Scientist: The target is a bacterial CheW-like domain-containing protein: MAETTGTSTTKINSYLTFKLGEEEFAAHVGKVLNILEMTKITDVPRAPEYMKGVINLRGSVLPVVDTRIKFGMTPTEFTPNTCIVVMDIDLEGESVHVGALVDSVQAVIEIDDDKILPPPSLGTRYRSEFIVGVANVNDTFIMLLNMDEVFSTDEIVDLHERTVESTMDGTAPAAE

The starting minibinder is: GEEFEEFDEEFDEEAYEEMLEEMEEALEEYADEDPEQAKILYRGIRIIRNLREGGRIEIARQFFEVVRRAIEELLQ

A model of the two together, with the target as the first chain:
Amino acid sequence: MAETTGTSTTKINSYLTFKLGEEEFAAHVGKVLNILEMTKITDVPRAPEYMKGVINLRGSVLPVVDTRIKFGMTPTEFTPNTCIVVMDIDLEGESVHVGALVDSVQAVIEIDDDKILPPPSLGTRYRSEFIVGVANVNDTFIMLLNMDEVFSTDEIVDLHERTVESTMDGTAPAAE
Amino acid sequence: GEEFEEFDEEFDEEAYEEMLEEMEEALEEYADEDPEQAKILYRGIRIIRNLREGGRIEIARQFFEVVRRAIEELLQ
């Protein structure tokens, strides 16, 4: 029985590609909850550099991070191509939502698992710990990210606490 | 005349929305078989709507094709 991807109850094997600077990255579409146009981002006082602020998403408050800064790049410059990609982060079994600034969304492509190469060797310019593999698509190298690894547990908790504080105007954070 | 798909010079937003609604209805029938895949496909539909609202039509089309193929495999 020669089977393609249709053998299992699998799985969209599609990735959203996007740019940070001149580099192209991808995240599995299953981690993407939404892709938003730039909207007003409310600053959060004394937030870490990578936290751009918060946005109101239909009554819910979402922390927005500057993804370039997490990778050690210069801060994002806003253009008409800038988007917020809302990611579903798995934090020890809990679903946490974070908006990631990207310079542009590029494409949705299929990448077969057997076409994914090992991540770059040590000593890359950028933090390579978050890169789970590399694919060559139409002469473009695309670095596949595991978004669950881009932020540490402490960073996610801090983002969430600051987001809650921004909505409560200094009220003590909720226990949950 | 020649009848290509109905997407010529301008986007046919109504046709897209009708197709998205059909996809959602189809997913309701199969959600019990694979709830995790149905959840991912519902997210895809929501993303398509938001991309269209933001004017990112080509990316929305690419998401549409991914979701459509996945649902057609479910419907078999």
């Amino acid at each position: 029985m020669a089977e393609t991807t249709g053998t299992s109850t699998t799985k969209i094997n599609s990735y959203l590609t996007f740019k940070l600077g001149e580099e192209e990255f991808a995240a599995h579409v299953g981690k993407v909850l939404n892709i938003l146009e730039m909207t007003k981002i409310t600053d959060v006082p004394r937030a870490p550099e990578y936290m751009k602020g918060v946005i109101n998403l239909r009554g819910s408050v979402l922390p927005v991070v500057d993804t370039r800064i997490k990778f050690g790049m210069t801060p994002t410059e806003f253009t008409p191509n800038t988007c917020i990609v809302v990611m579903d982060i798995d934090l020890e079994g809990e679903s946490v939502h974070v908006g990631a600034l990207v310079d542009s969304v590029q494409a949705v492509i299929e990448i077969d698992d057997d076409k994914i190469l090992p991540p770059p060797s040590l000593g890359t310019r950028y933090r390579s710990e978050f890169i789970v593999g590399v694919a060559n698509v139409n002469d473009t190298f695309i670095m596949l990210l595991n978004m669950d690894e881009v932020f540490s547990t402490d960073e996610i908790v801090d983002l969430h606490e600051r987001t809650v504080e921004s909505t409560m105007d200094g009220t003590a954070p909720a226990a949950e | 005349g020649e009848e290509f798909e109905e997407f010529d010079e301008e986007f046919d937003e109504e046709a897209y929305e009708e197709m998205l609604e059909e996809m959602e209805e189809a997913l309701e029938e199969y959600a019990d078989e694979d709830p995790e895949q149905a959840k991912i496909l519902y997210r895809g539909i929501r993303i398509i709507r938001n991309l269209r609202e933001g004017g990112r039509i080509e990316i929305a089309r690419q998401f549409f094709e991914v979701v459509r193929r996945a649902i057609e495999e479910l419907l078999q």

Every structure here, and every gain, loss or tie in binding, is a computational estimate rather than a measurement.

The binder's Gly54, in helix 3, only grazes target Glu37. Does G54Q compromise binding relative to the starting sequence?

Colleague: No, it's a large predicted improvement, and this mutant becomes the parent sequence. Gln54 hydrogen-bonds to the target's Ile35 backbone and rests against Glu37, a reach glycine lacks. That probably outweighs what binder Arg56 loses: its salt bridge to Glu37, backbone hydrogen bond to Pro80 and packing against Asn81.

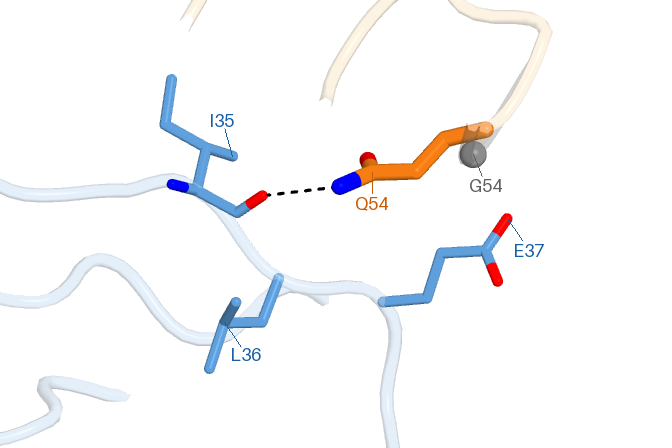
G54Q beside target Ile35, Leu36 and Glu37, with the old side chain gray, the new one orange and target residues blue. Throughout, dashed lines are the polar contacts of just the one model drawn; only those that persist from model to model count as bonds in the text.

Scientist: Binder Ile59, in helix 4, lies against target Val105 and Gln106. I'm worried I59L might wreck binding. Should I be?

Colleague: No, it's predicted to enhance it, so Leu59 joins the parent sequence. It contacts Val105 and Ala107, while binder Asn50 gains a hydrogen bond to the target's Ile35 backbone. Leucine branches farther from the backbone, which may fit this hydrophobic patch better.

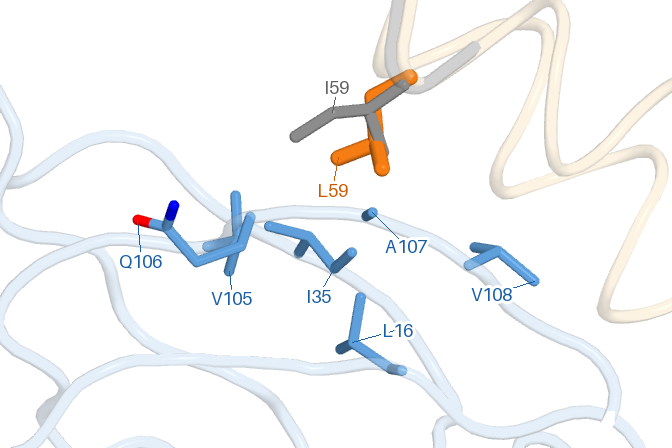
I59L near target Val105, Gln106 and Ala107.

Scientist: The binder's loop residue Arg56 now just brushes target Asn81, Cys83 and Val105. Its Gln62, in helix 4, contacts Ala107 and Val108 and hydrogen-bonds to the Val108 backbone. Weaker or stronger with R56F and Q62R?

Colleague: Much weaker, by prediction, with no reliable placement on the target. Arginine might disrupt that hydrogen bond, but this mutant can't separate the two mutations.

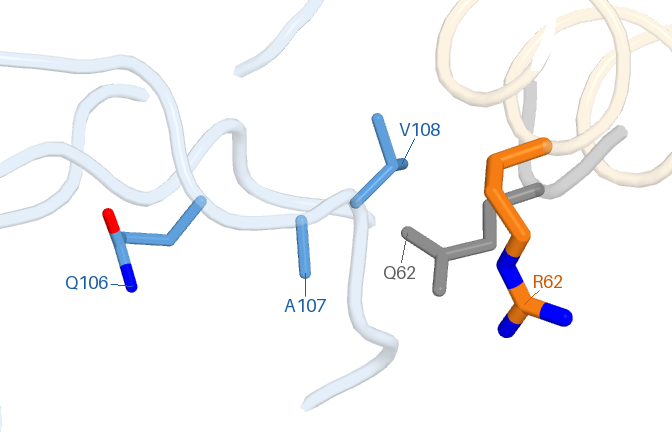
Q62R near target Gln106, Ala107 and Val108.

Scientist: Binder Asp34, in a loop, has no consistent target contact, while Leu59 touches Val105 and Ala107. Would binding be better or worse after D34T and L59F?

Colleague: Far worse, the predictions say, and the binding geometry becomes uncertain. A rigid aromatic ring may crowd the patch leucine fits, though D34T could also contribute.

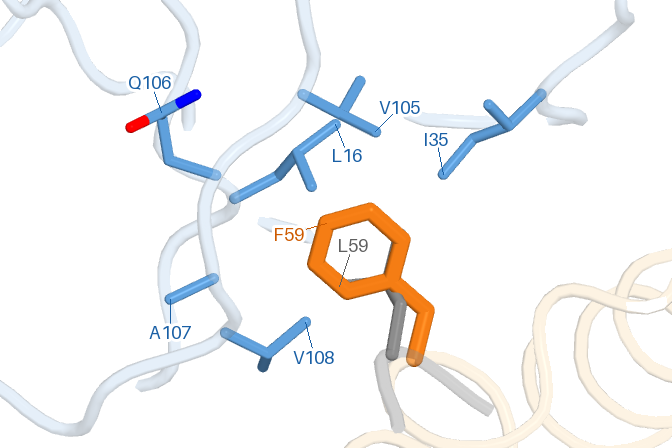
L59F near target Val105, Ala107 and Val108.

Scientist: In helix 3, binder Arg43 hydrogen-bonds to the target's Gly30 backbone, leans on Leu33 and forms a salt bridge with Asp88. Is R43V an upgrade?

Colleague: No, more of a predicted sidegrade, so Arg43 stays. Valine keeps only the Leu33 contact. The polar links seem dispensable, perhaps because water competes for them.

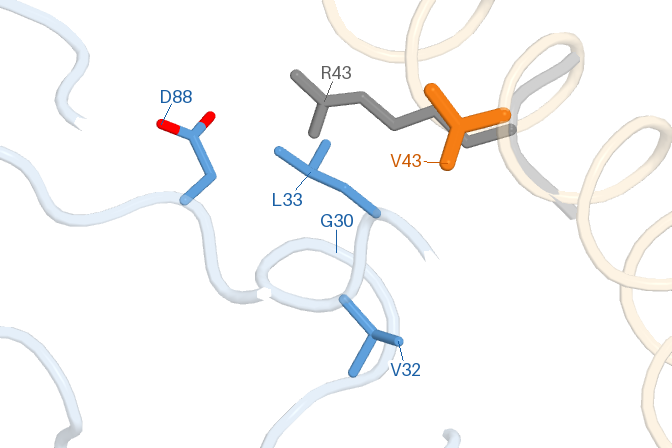
R43V near target Gly30, Leu33 and Asp88.

Scientist: Back to binder Arg56, at the fringe of target Asn81, Cys83 and Val105. In which direction does R56F alone push binding?

Colleague: Sharply downward in the prediction, leaving no dependable binding arrangement. Such faint contacts don't explain that; perhaps this loop needs a flexible or charged residue. R56F is enough to account for the earlier pair's loss, so Q62R's effect remains unknown.

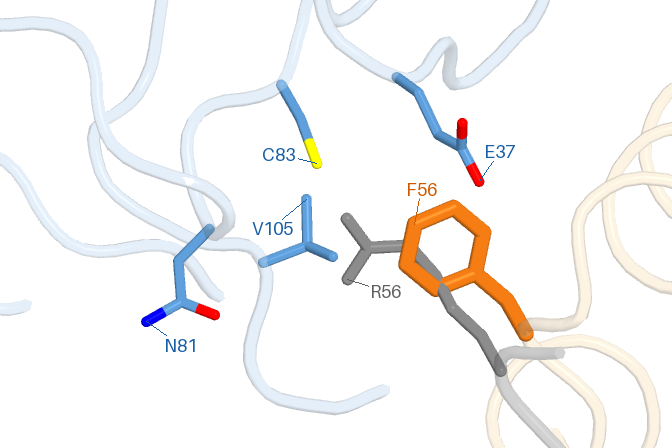
R56F near target Asn81, Cys83 and Val105.

Scientist: Binder Gln37, in helix 3, skims target Thr10 and Ile12. Does Q37S compromise binding relative to the parent sequence?

Colleague: No, it's predicted to match it, and Gln37 stays. Serine hydrogen-bonds to the Thr10 backbone, but a bond to a possibly mobile loop may be worth little.

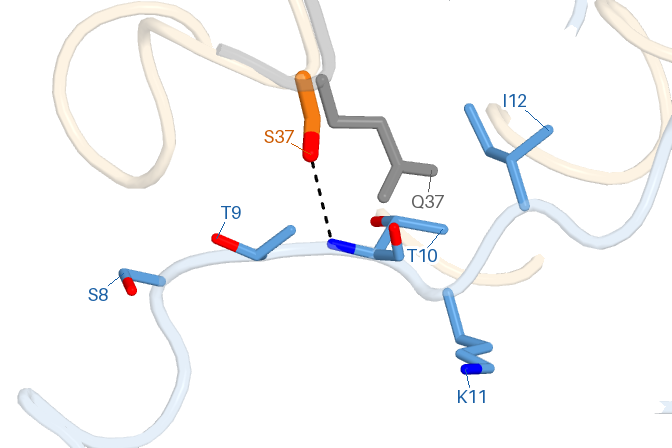
Q37S near target Thr10 and Ile12.

Scientist: Binder Leu59 sits against target Val105 and Ala107. I'm worried L59K might wreck binding. Should I be?

Colleague: Yes, binding is predicted to worsen greatly, and the binder finds no convincing position. Lysine brings a charge to a hydrophobic patch, where shedding its surrounding water is probably costly.

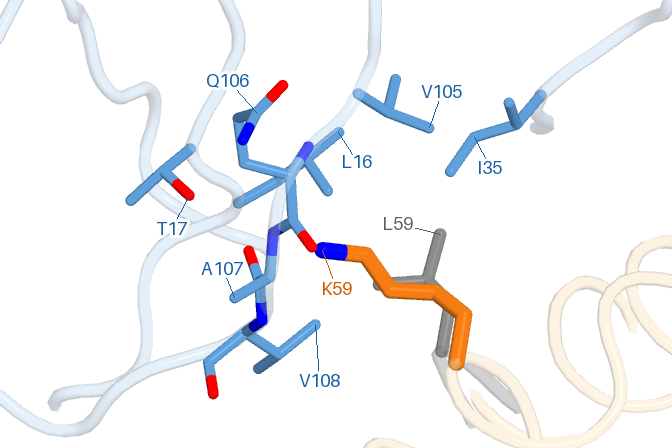
L59K near target Val105 and Ala107, with the mutant laid onto the parent's pose.

Scientist: In the parent sequence, neither Gly44 nor Arg46, both in helix 3, touches the target steadily. Weaker or stronger with G44F and R46H?

Colleague: Stronger, as modelled, and both enter the parent sequence. Phe44 packs against target Val29, while His46 only grazes Asn34. Binder Arg43 gains a hydrogen bond to the Val32 backbone and loses its Asp88 salt bridge. Added hydrophobic contact is a plausible explanation, but neither mutation appears alone, so neither can take the credit.

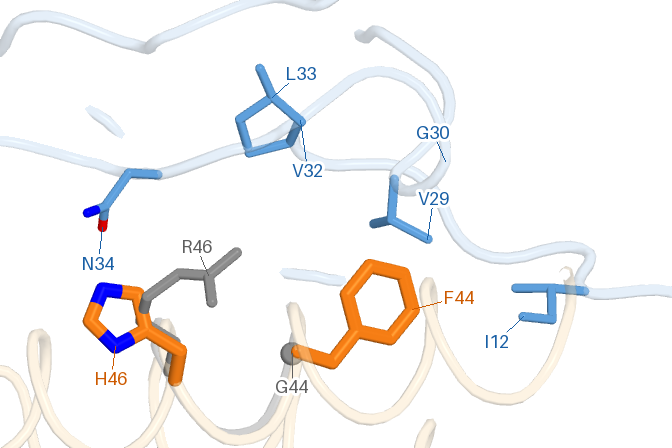
G44F and R46H near target Val29, Val32 and Asn34.

Scientist: Binder Phe4, in helix 1, makes no lasting target contact. Would binding be better or worse after F4I?

Colleague: Neither, it's expected to be similar, and Phe4 stays. Isoleucine doesn't engage the target either, which likely explains the indifference.

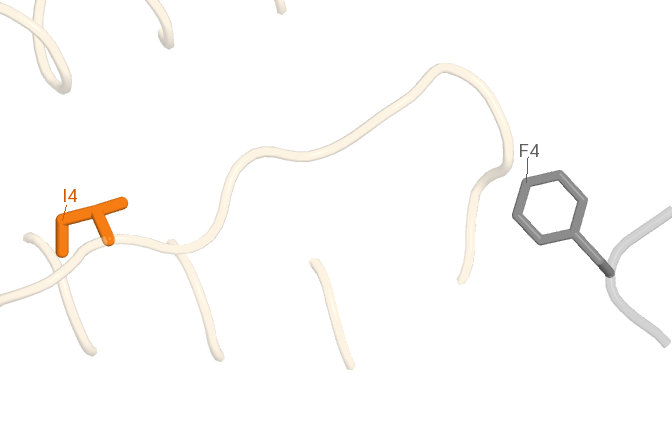
F4I, with the old binder laid onto the new pose and no target residue close enough to draw.

Scientist: Binder Asn50, in helix 3, hydrogen-bonds to target Asn34 and the Ile35 backbone. Gln62 contacts Ala107 and Val108 and bonds to the latter's backbone. Is N50V with Q62I an upgrade?

Colleague: No, a large predicted downgrade, with no trustworthy docked structure. Neither new side chain can hydrogen-bond, so polar groups on the target's strands may go unsatisfied. Either mutation, or both, could be responsible.

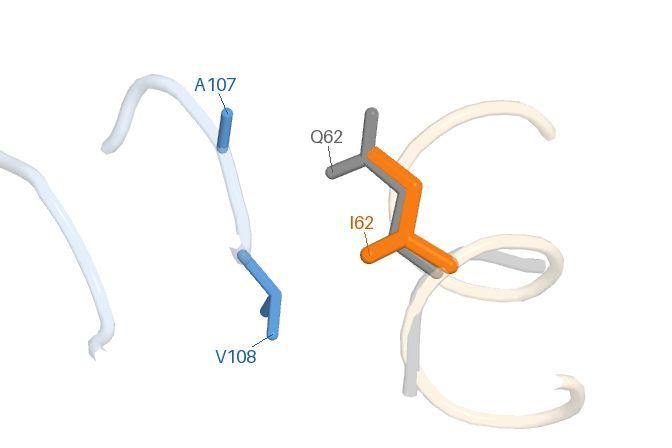
Q62I near target Ala107 and Val108, with the mutant laid onto the parent's pose.

Scientist: In which direction does L59A push binding, given binder Leu59's contacts with target Val105 and Ala107?

Colleague: Steeply downward, as computed, and the binder's placement becomes doubtful. Alanine is nonpolar but probably too short to fill the space. Taken with the other mutants at 59, that suggests size and shape matter alongside hydrophobicity.

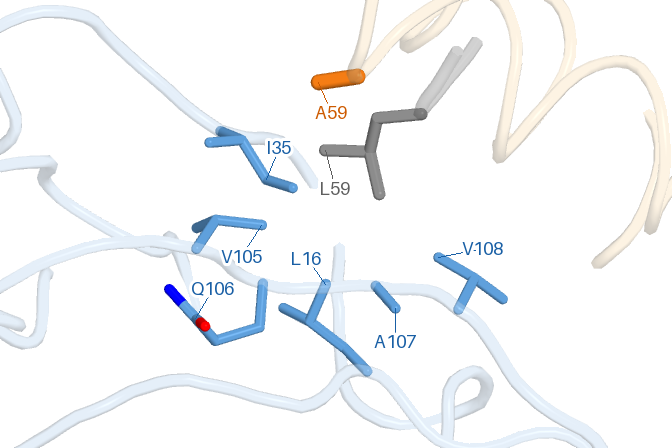
L59A near target Val105, Ala107 and Val108.

Scientist: Binder Phe63, in helix 4, nestles against target Val29, Ile35 and Val108. Does F63M compromise binding relative to the parent sequence?

Colleague: No, the prediction is about level, and Phe63 stays. Methionine only brushes Val29 and Val108, but binder Leu59 picks up contact with Val108, possibly compensating. An aromatic ring seems optional here.

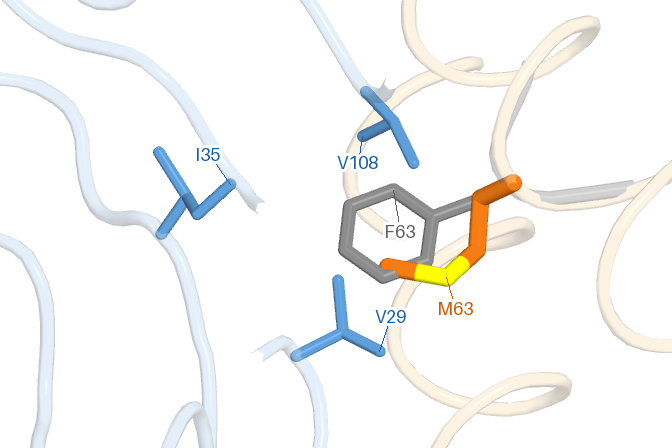
F63M near target Val29, Ile35 and Val108.

Scientist: Binder Ile47, in helix 3, lies along target Val32, Leu33 and Asn34. I'm worried I47W might wreck binding. Should I be?

Colleague: Yes, binding is predicted to fall a long way, and no credible complex emerges. Tryptophan is probably too bulky where the helix runs close to the target, and could push neighboring contacts apart.

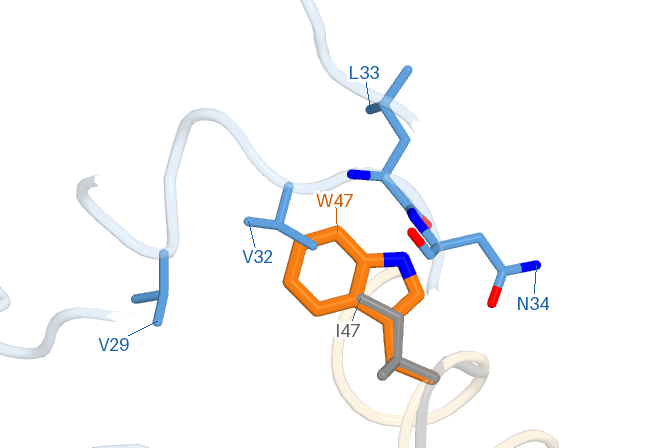
I47W near target Val32, Leu33 and Asn34, with the mutant laid onto the parent's pose.

Scientist: Binder Glu3, in helix 1, has no regular partner on the target. Weaker or stronger with E3N?

Colleague: Neither, by prediction, so Glu3 stays. Asparagine finds no partner either, and losing a charge away from the interface seems to matter little.

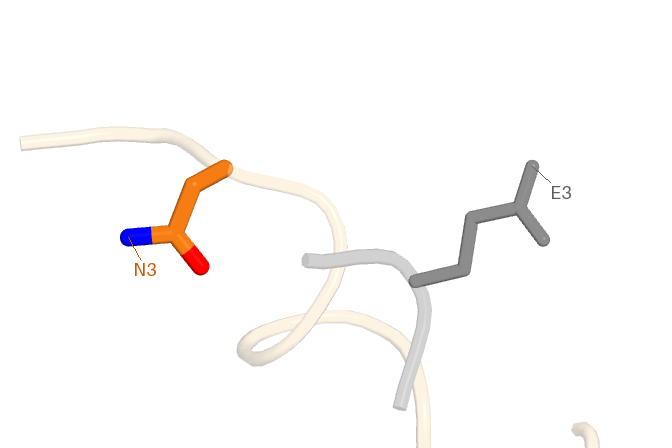
E3N, with the old binder laid onto the new pose and no target residue near enough to draw.

Scientist: Gln76, at the binder's C-terminus, has no stable target contact. Would binding be better or worse after Q76D?

Colleague: Neither, it's modelled as similar, and Gln76 stays. Aspartate also forms no steady contact, so its charge probably just faces water.

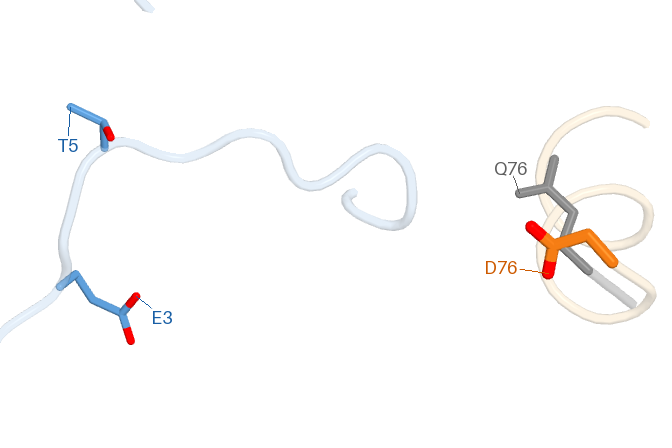
Q76D with target Glu3 and Thr5.

Scientist: Which design comes out best overall?

Colleague: The one carrying G54Q, I59L, G44F and R46H, with a confidently modelled interface and far better predicted binding than the start. Its sequence is: GEEFEEFDEEFDEEAYEEMLEEMEEALEEYADEDPEQAKILYRFIHIIRNLREQGRIELARQFFEVVRRAIEELLQ

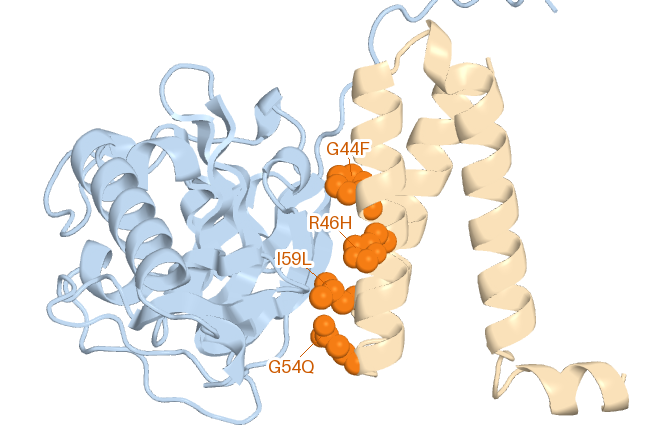
The final complex, with the target pale blue, the binder pale orange and side chains that differ from the start as orange spheres.

Scientist: So what does this target want from a binder?

Colleague: The predictions favor helices 3 and 4 covering two target stretches, Val29 to Glu37 and Val105 to Glu110, with well-fitted hydrophobic side chains. That means leucine at binder position 59 against Val105 and Ala107, isoleucine at 47, and phenylalanine or methionine at 63. Phe44 against Val29 is favored together with His46.

They also favor polar side chains that reach the target's backbone: above all Gln54 to Ile35, and probably Asn50 to Ile35 and Gln62 to Val108, although those two never change alone. Binder Leu51 against Ile35 and Arg69's salt bridge to Glu110 are present but untested. Positions 3, 4, 37, 43 and 76 tolerate the substitutions tried.

Going by the predictions, avoid lysine, alanine and possibly phenylalanine at 59, tryptophan at 47, phenylalanine at 56, and making both 50 and 62 nonpolar.